The target was a 4'-phosphopantetheinyl transferase domain-containing protein from a Crocinitomicaceae bacterium.

Target sequence: MPLIQFIDKSKFNIGIWKIANHEYNPEFSRVLHPCYHADLDAYKNNFRKIQIHATKLLFEQLAPGDELYLEDDKPFIRGNEKFVSVAHTQNLVAMIIAKYPCGIDIESTKRDATQIKHKFLNDDDFTSGKSNKKLIQNWCSKEVLFKINGRKDIHFKEHLTIKKNGEFFSGYCEHPEIKFNSTIKVLNFESYFLAFNINYREEVNVIV

Starting nanobody, numbered sequentially along the chain: EVQLVESGGGLVQAGGSLRLSCVASGITVSRSSLAWYRQPPGNERDWVATINPRSITYADSVKGRFTVSRDNAKNTLYLQMNSLEPEDTATYYCWDFWDQIWGQGTLVTVSS

All structures and binding outcomes described here were estimated by computation, and none was measured.

The first design changed threonine 57 to aspartate in the binder's CDR2, where the threonine only grazed the target's Leu3. Predicted binding was preserved. The aspartate rested against Leu3, and the binder's Ser33 gained contact with the target's Phe6, but a carboxylate probably had little to gain beside a leucine. The starting sequence remained the working design.

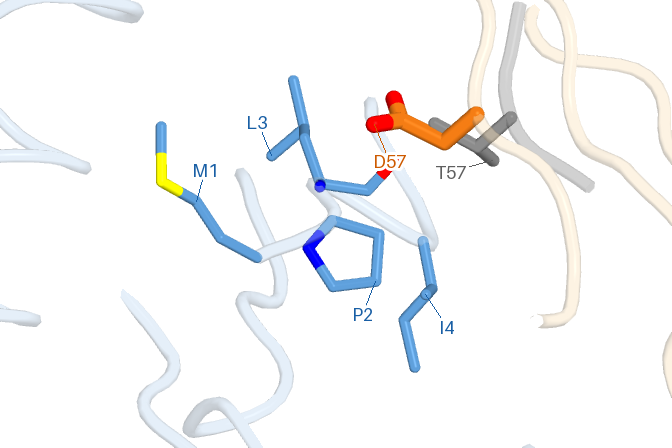
Threonine 57 to aspartate beside target residues Met1 to Ile4, with the old side chain gray, the new one orange and the target blue. The close-ups each come from a single predicted structure, whose polar contacts are dashed; the text counts only contacts that most of the models share.

The next design paired serine 32 to alanine in CDR1 with tryptophan 98 to leucine in CDR3. The serine had no stable contact, whereas the tryptophan lay against the target's Ile7, Lys9, Phe12, Lys185 and Phe196. The pair yielded a binder predicted to be equivalent to the working design and was not retained. Ala32 also lacked a partner, and Leu98 kept Ile7 and Lys9 while its backbone hydrogen-bonded to Lys185. New contacts, including a salt bridge from the binder's Asp99 to Lys185, may have offset the lost aromatic packing.

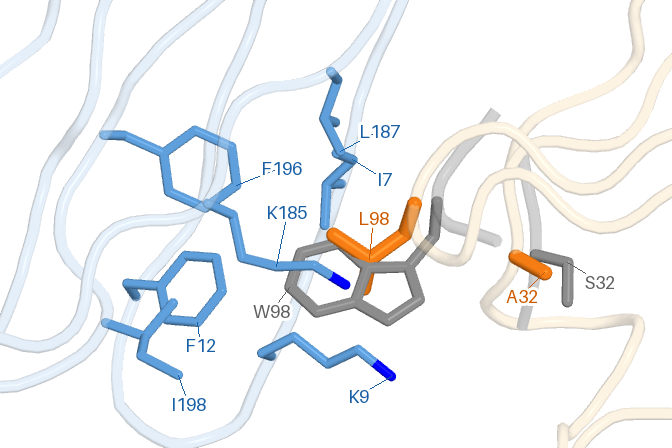
Tryptophan 98 to leucine and serine 32 to alanine, with target residues including Ile7, Lys9, Phe12 and Lys185.

Serine 55 to methionine in CDR2 was then combined with phenylalanine 97 to glutamine in CDR3. The serine scarcely reached the target's Leu3, while the phenylalanine sat among its Gln5, Ile7, Ile16, Leu187 and Phe189. With both introduced, the model showed looser binding, and the pair was dropped. Met55 reached the target's Phe6, but Gln97 kept only Gln5 and Ile7. A polar amide in this largely hydrophobic site was the likelier cause, although the substitutions were not separated.

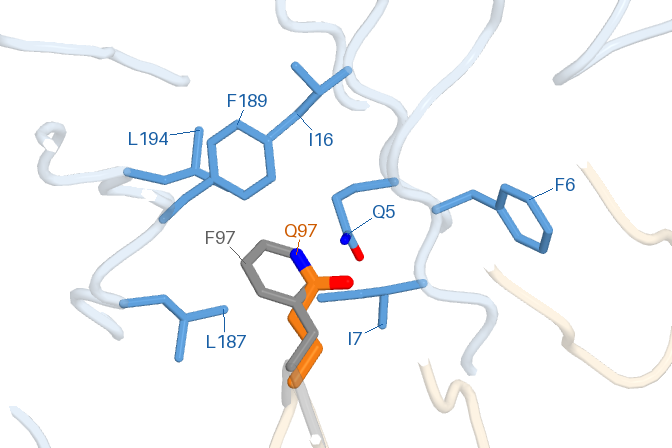
Phenylalanine 97 to glutamine, with target residues including Gln5, Ile7, Ile16, Leu187 and Phe189.

Another design changed threonine 57 to valine, replacing the residue that brushed the target's Leu3. Predicted binding stayed level, so the working design stood. The valine touched the target's Phe6 instead. Having accepted both a charged and a nonpolar side chain, the position appeared tolerant of small residues.

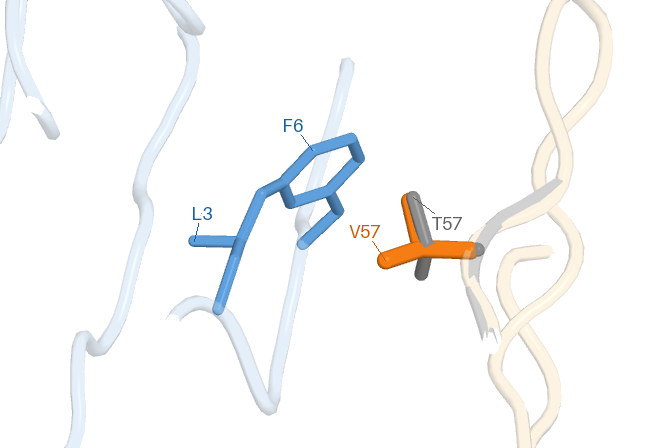
Threonine 57 to valine near the target's Leu3 and Phe6, with the old binder overlaid on the new pose.

Serine 33 to threonine altered a CDR1 residue that hydrogen-bonded to the target's Gln5. With this substitution, the binder was expected to underperform the working design, and it was set aside. Thr33 bonded to the backbone of the target's Phe6 instead of Gln5. The added methyl group may have displaced the hydroxyl in a confined space.

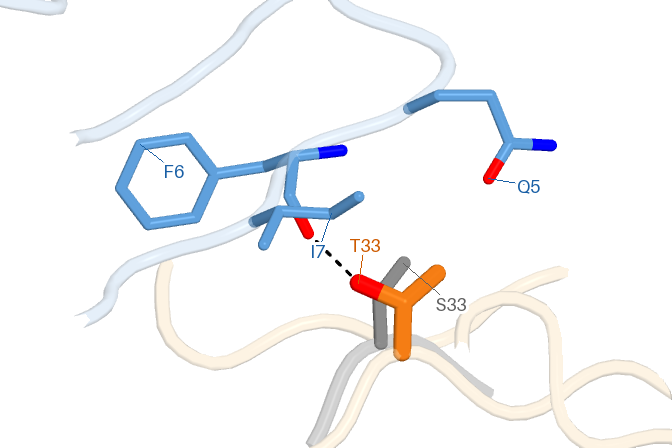
Serine 33 to threonine beside the target's Gln5, Phe6 and Ile7.

Serine 33 to isoleucine was next joined by glutamine 100 to tyrosine in CDR3. Besides the serine's bond to the target's Gln5, this involved the glutamine's packing against Leu187 and Asn188 and its hydrogen bond to the Asn188 backbone. There was reason to expect much weaker binding, and neither substitution was kept. The complex could not be modelled with confidence, so new contacts were unknown and either change could have been responsible.

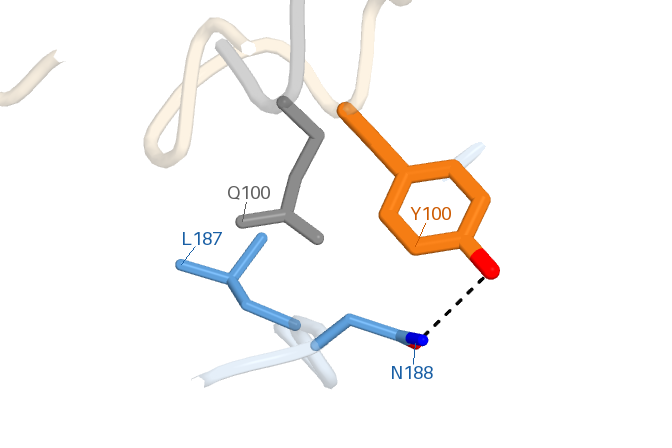
Glutamine 100 to tyrosine, with the target's Leu187 and Asn188.

Serine 33 to tyrosine, made alone, again replaced the binder's link to the target's Gln5. Predicted binding was severely impaired, and the serine stayed. The tyrosine reached along the target strand to Ile7 and Asp8, bonding to the backbone of the latter. Since every larger residue tried here belonged to a poorer design, the site probably required a small side chain that could hold Gln5.

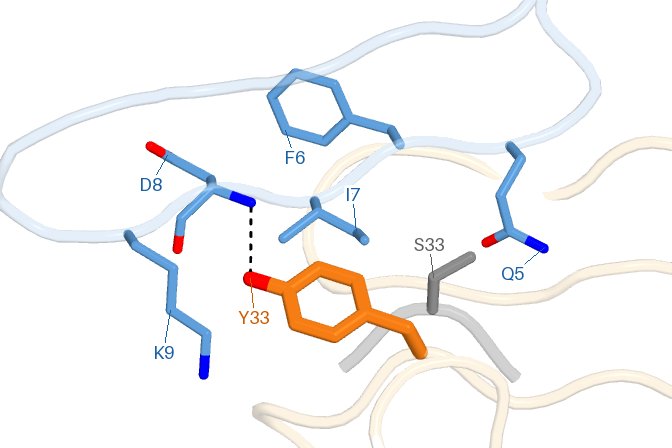
Serine 33 to tyrosine along target residues Gln5 to Lys9.

The following design changed serine 55 to phenylalanine, at the CDR2 position that had only skimmed the target's Leu3. This yielded a tighter predicted binder, which became the working design. The ring lay against the target's Phe6 and Gln61, and the binder's Asn52 gained a hydrogen bond to the Phe6 backbone. An aromatic side chain apparently covered surface that serine was too short to reach.

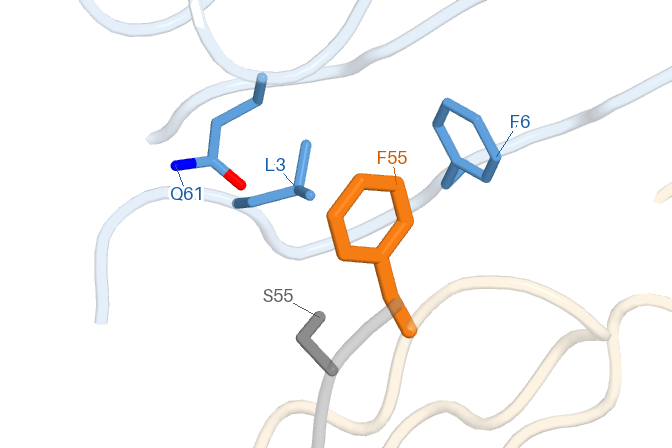
Serine 55 to phenylalanine, with the target's Leu3, Phe6 and Gln61.

Phenylalanine 55 to isoleucine was then tested with glutamine 100 to leucine, replacing the ring on the target's Phe6 and Gln61 and the amide beside its Leu187 and Asn188. Introducing them gave far looser binding in the model, and both were discarded. Ile55 touched only Leu3, and Leu100 only Leu187, without the hydrogen bond to Asn188. Either loss could have contributed, and hydrophobicity alone seemed insufficient.

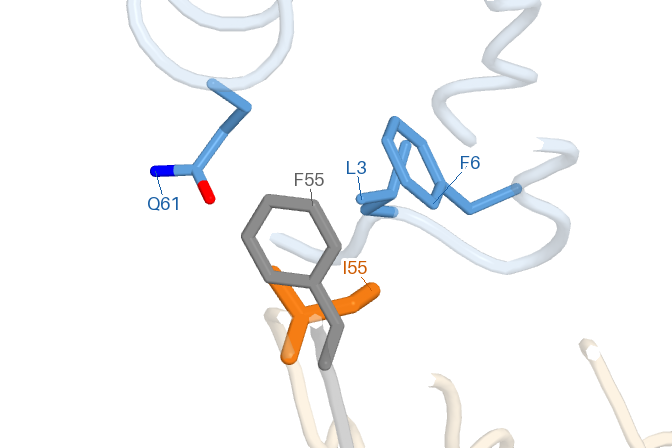
Phenylalanine 55 to isoleucine, with the target's Leu3, Phe6 and Gln61.

Asparagine 52 to threonine changed a CDR2 residue that both packed against the target's Phe6 and bonded to its backbone. Computed binding held steady, and the substitution was not adopted. Thr52 kept the packing without the bond, while the binder's framework residue Trp47 gained the target's Pro2. That hydrogen bond therefore seemed dispensable.

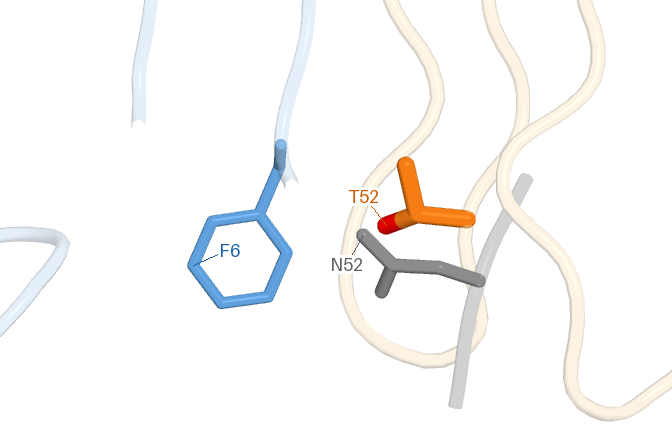
Asparagine 52 to threonine beside the target's Phe6.

Arginine 54 to isoleucine in CDR2 was combined with phenylalanine 97 to glutamine. In the working design, the arginine lay on the target's Phe6 and formed a salt bridge with Asp8, and the phenylalanine's hydrophobic site also included the target's Leu194. A binder carrying both was predicted to fall far short of the working design and was abandoned. No reliable pose emerged. Removing the charge and removing the ring were both plausible causes, and Gln97 had already appeared in a weaker design.

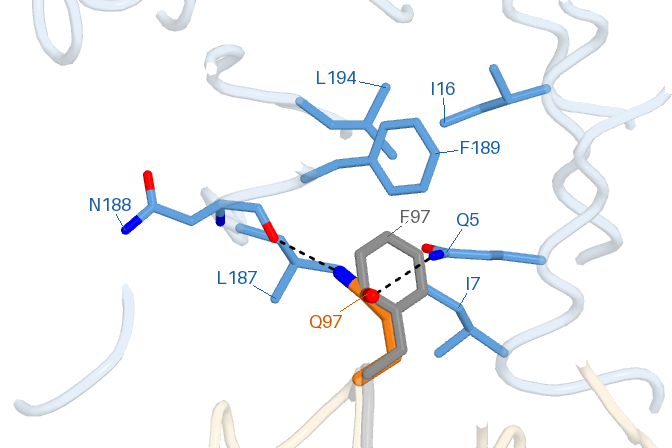
Phenylalanine 97 to glutamine, with target residues including Ile7, Ile16, Leu187, Phe189 and Leu194.

Tyrosine 58 to asparagine in CDR2 accompanied glutamine 100 to histidine. The tyrosine made marginal contact with the target's Met1, and the glutamine still held Leu187 and Asn188. The predictions pointed to much weaker binding, leaving the working design unchanged. Asn58 had no stable partner, His100 retained only Leu187, and the binder's Asn52 lost its backbone bond, despite a new bond from the binder's Tyr37 to the target's Glu190. Loss of the Asn188 hydrogen bond, also seen with leucine, was a likely factor, though position 100 was never varied alone.

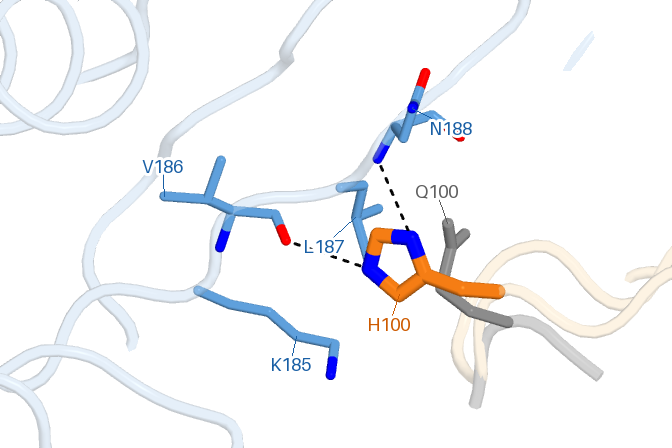
Glutamine 100 to histidine beside target residues Lys185 to Asn188.

A further design made two CDR2 substitutions, isoleucine 56 to threonine and threonine 57 to leucine. The isoleucine had no consistent contact, while the threonine now lay against the target's Leu3 and bonded to its backbone. Predicted binding was improved, and both entered the working design. Thr56 remained without a partner, Leu57 met the target's Met1 and Ile4, and the binder's Phe55 spread onto Ile4 and Gln5. Meanwhile, the binder's Trp47 and Thr50 lost Ile4, and Ser33 lost a bond to the Phe6 backbone. Leucine's longer nonpolar reach may have succeeded where aspartate and valine had not, but an effect of Thr56 on the loop could not be excluded.

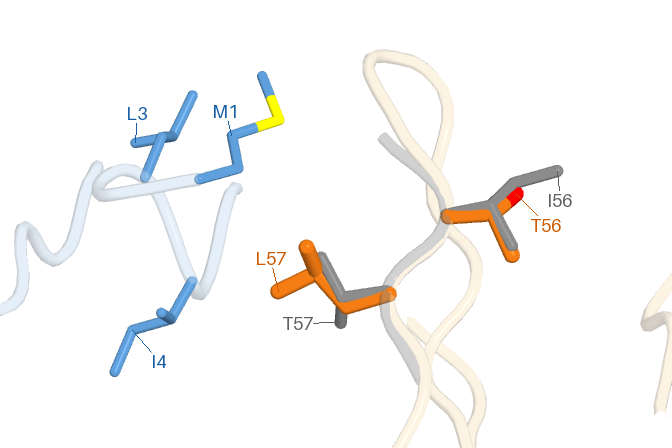
Threonine 57 to leucine and isoleucine 56 to threonine near the target's Met1, Leu3 and Ile4, with the old binder overlaid on the new pose.

Phenylalanine 55 to tryptophan was then paired with phenylalanine 97 to valine. The first ring covered the target from Leu3 to Phe6, and the second contacted its Gln5, Ile7, Leu187 and Phe189. The pair yielded a far looser predicted binder and was rejected. The pose shifted, with Trp55 on Leu3, Phe6 and Gln61, and Val97 on Ile7 alone. Some contacts returned, but the binder's Ser33 and Arg54 lost their bonds to Gln5 and the Gln61 backbone, respectively. Valine probably underfilled the hydrophobic site, although the bulkier tryptophan may also have interfered.

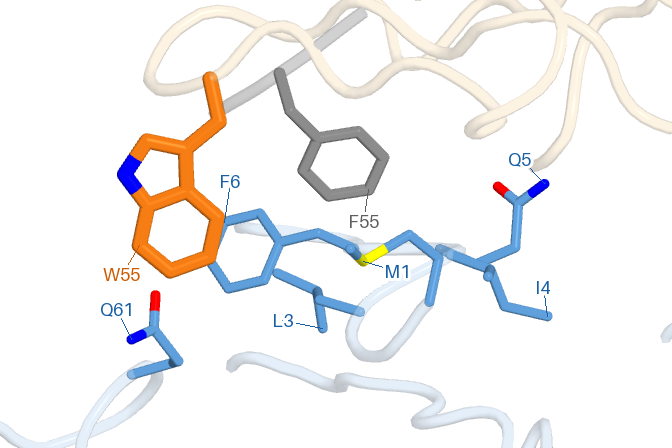
Phenylalanine 55 to tryptophan, with target residues including Leu3, Ile4, Phe6 and Gln61.

Asparagine 52 to threonine returned alongside proline 53 to lysine, also in CDR2. The asparagine now only brushed the target's Gln5 and Phe6, and the proline had no stable contact. With both introduced, the model showed tighter binding, and both were carried forward. Thr52 packed against Phe6, while Lys53 found no partner. The binder's Ser33 regained the Phe6 backbone, and Trp47 and Thr50 regained Ile4, although Phe55 gave up Ile4 and Gln5 and Trp98 lost a backbone bond to Lys185. Because Thr52 alone had been neutral in an earlier background, removing the proline may have helped the loop settle, but the contacts did not establish this.

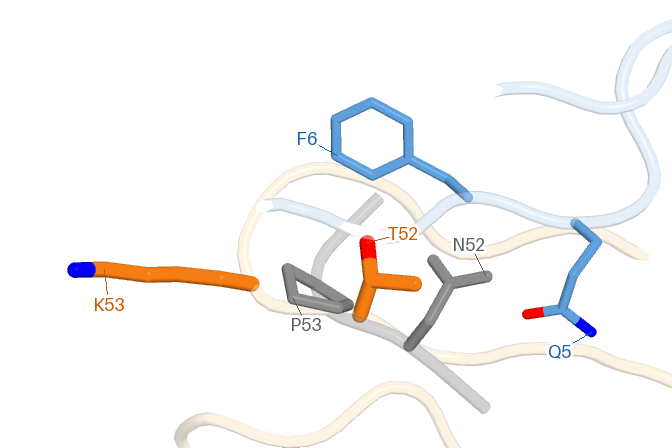
Asparagine 52 to threonine and proline 53 to lysine, with the target's Gln5 and Phe6.

This last design was the best overall, with a confidently modelled interface and far stronger predicted binding than the start. It carried Thr52, Lys53, Phe55, Thr56 and Leu57, all in CDR2.

Final sequence: EVQLVESGGGLVQAGGSLRLSCVASGITVSRSSLAWYRQPPGNERDWVATITKRFTLYADSVKGRFTVSRDNAKNTLYLQMNSLEPEDTATYYCWDFWDQIWGQGTLVTVSS

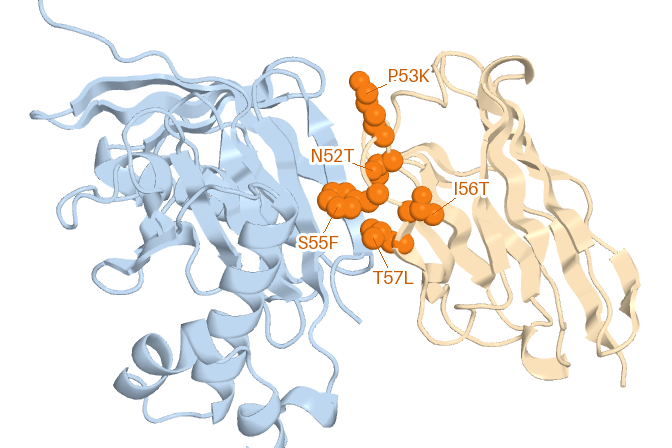
The final complex, with the target pale blue, the binder pale orange and side chains differing from the start shown as orange spheres.

The predictions favored a binder that gripped two stretches of this target, its N-terminal segment and the strand around Leu187. Along the first, they favored a small serine at binder position 33 bonding to Gln5, phenylalanine at 55 covering Leu3 and Phe6, and leucine at 57 against Leu3 and Ile4. The binder's Trp47, Thr50, Thr52 and Arg54 supported this contact. Towards the second, they favored phenylalanine at 97 filling the site between the target's Ile7, Ile16, Leu187 and Phe189, and glutamine at 100 bonding to the Asn188 backbone. The binder's Trp95 and Trp98 added packing, though leucine at 98 was tolerated in one paired design. The clearest change to avoid was enlarging position 33. On the evidence of paired substitutions only, the predictions also disfavored a smaller or polar residue at 97 and replacement of Gln100, Arg54 or Phe55.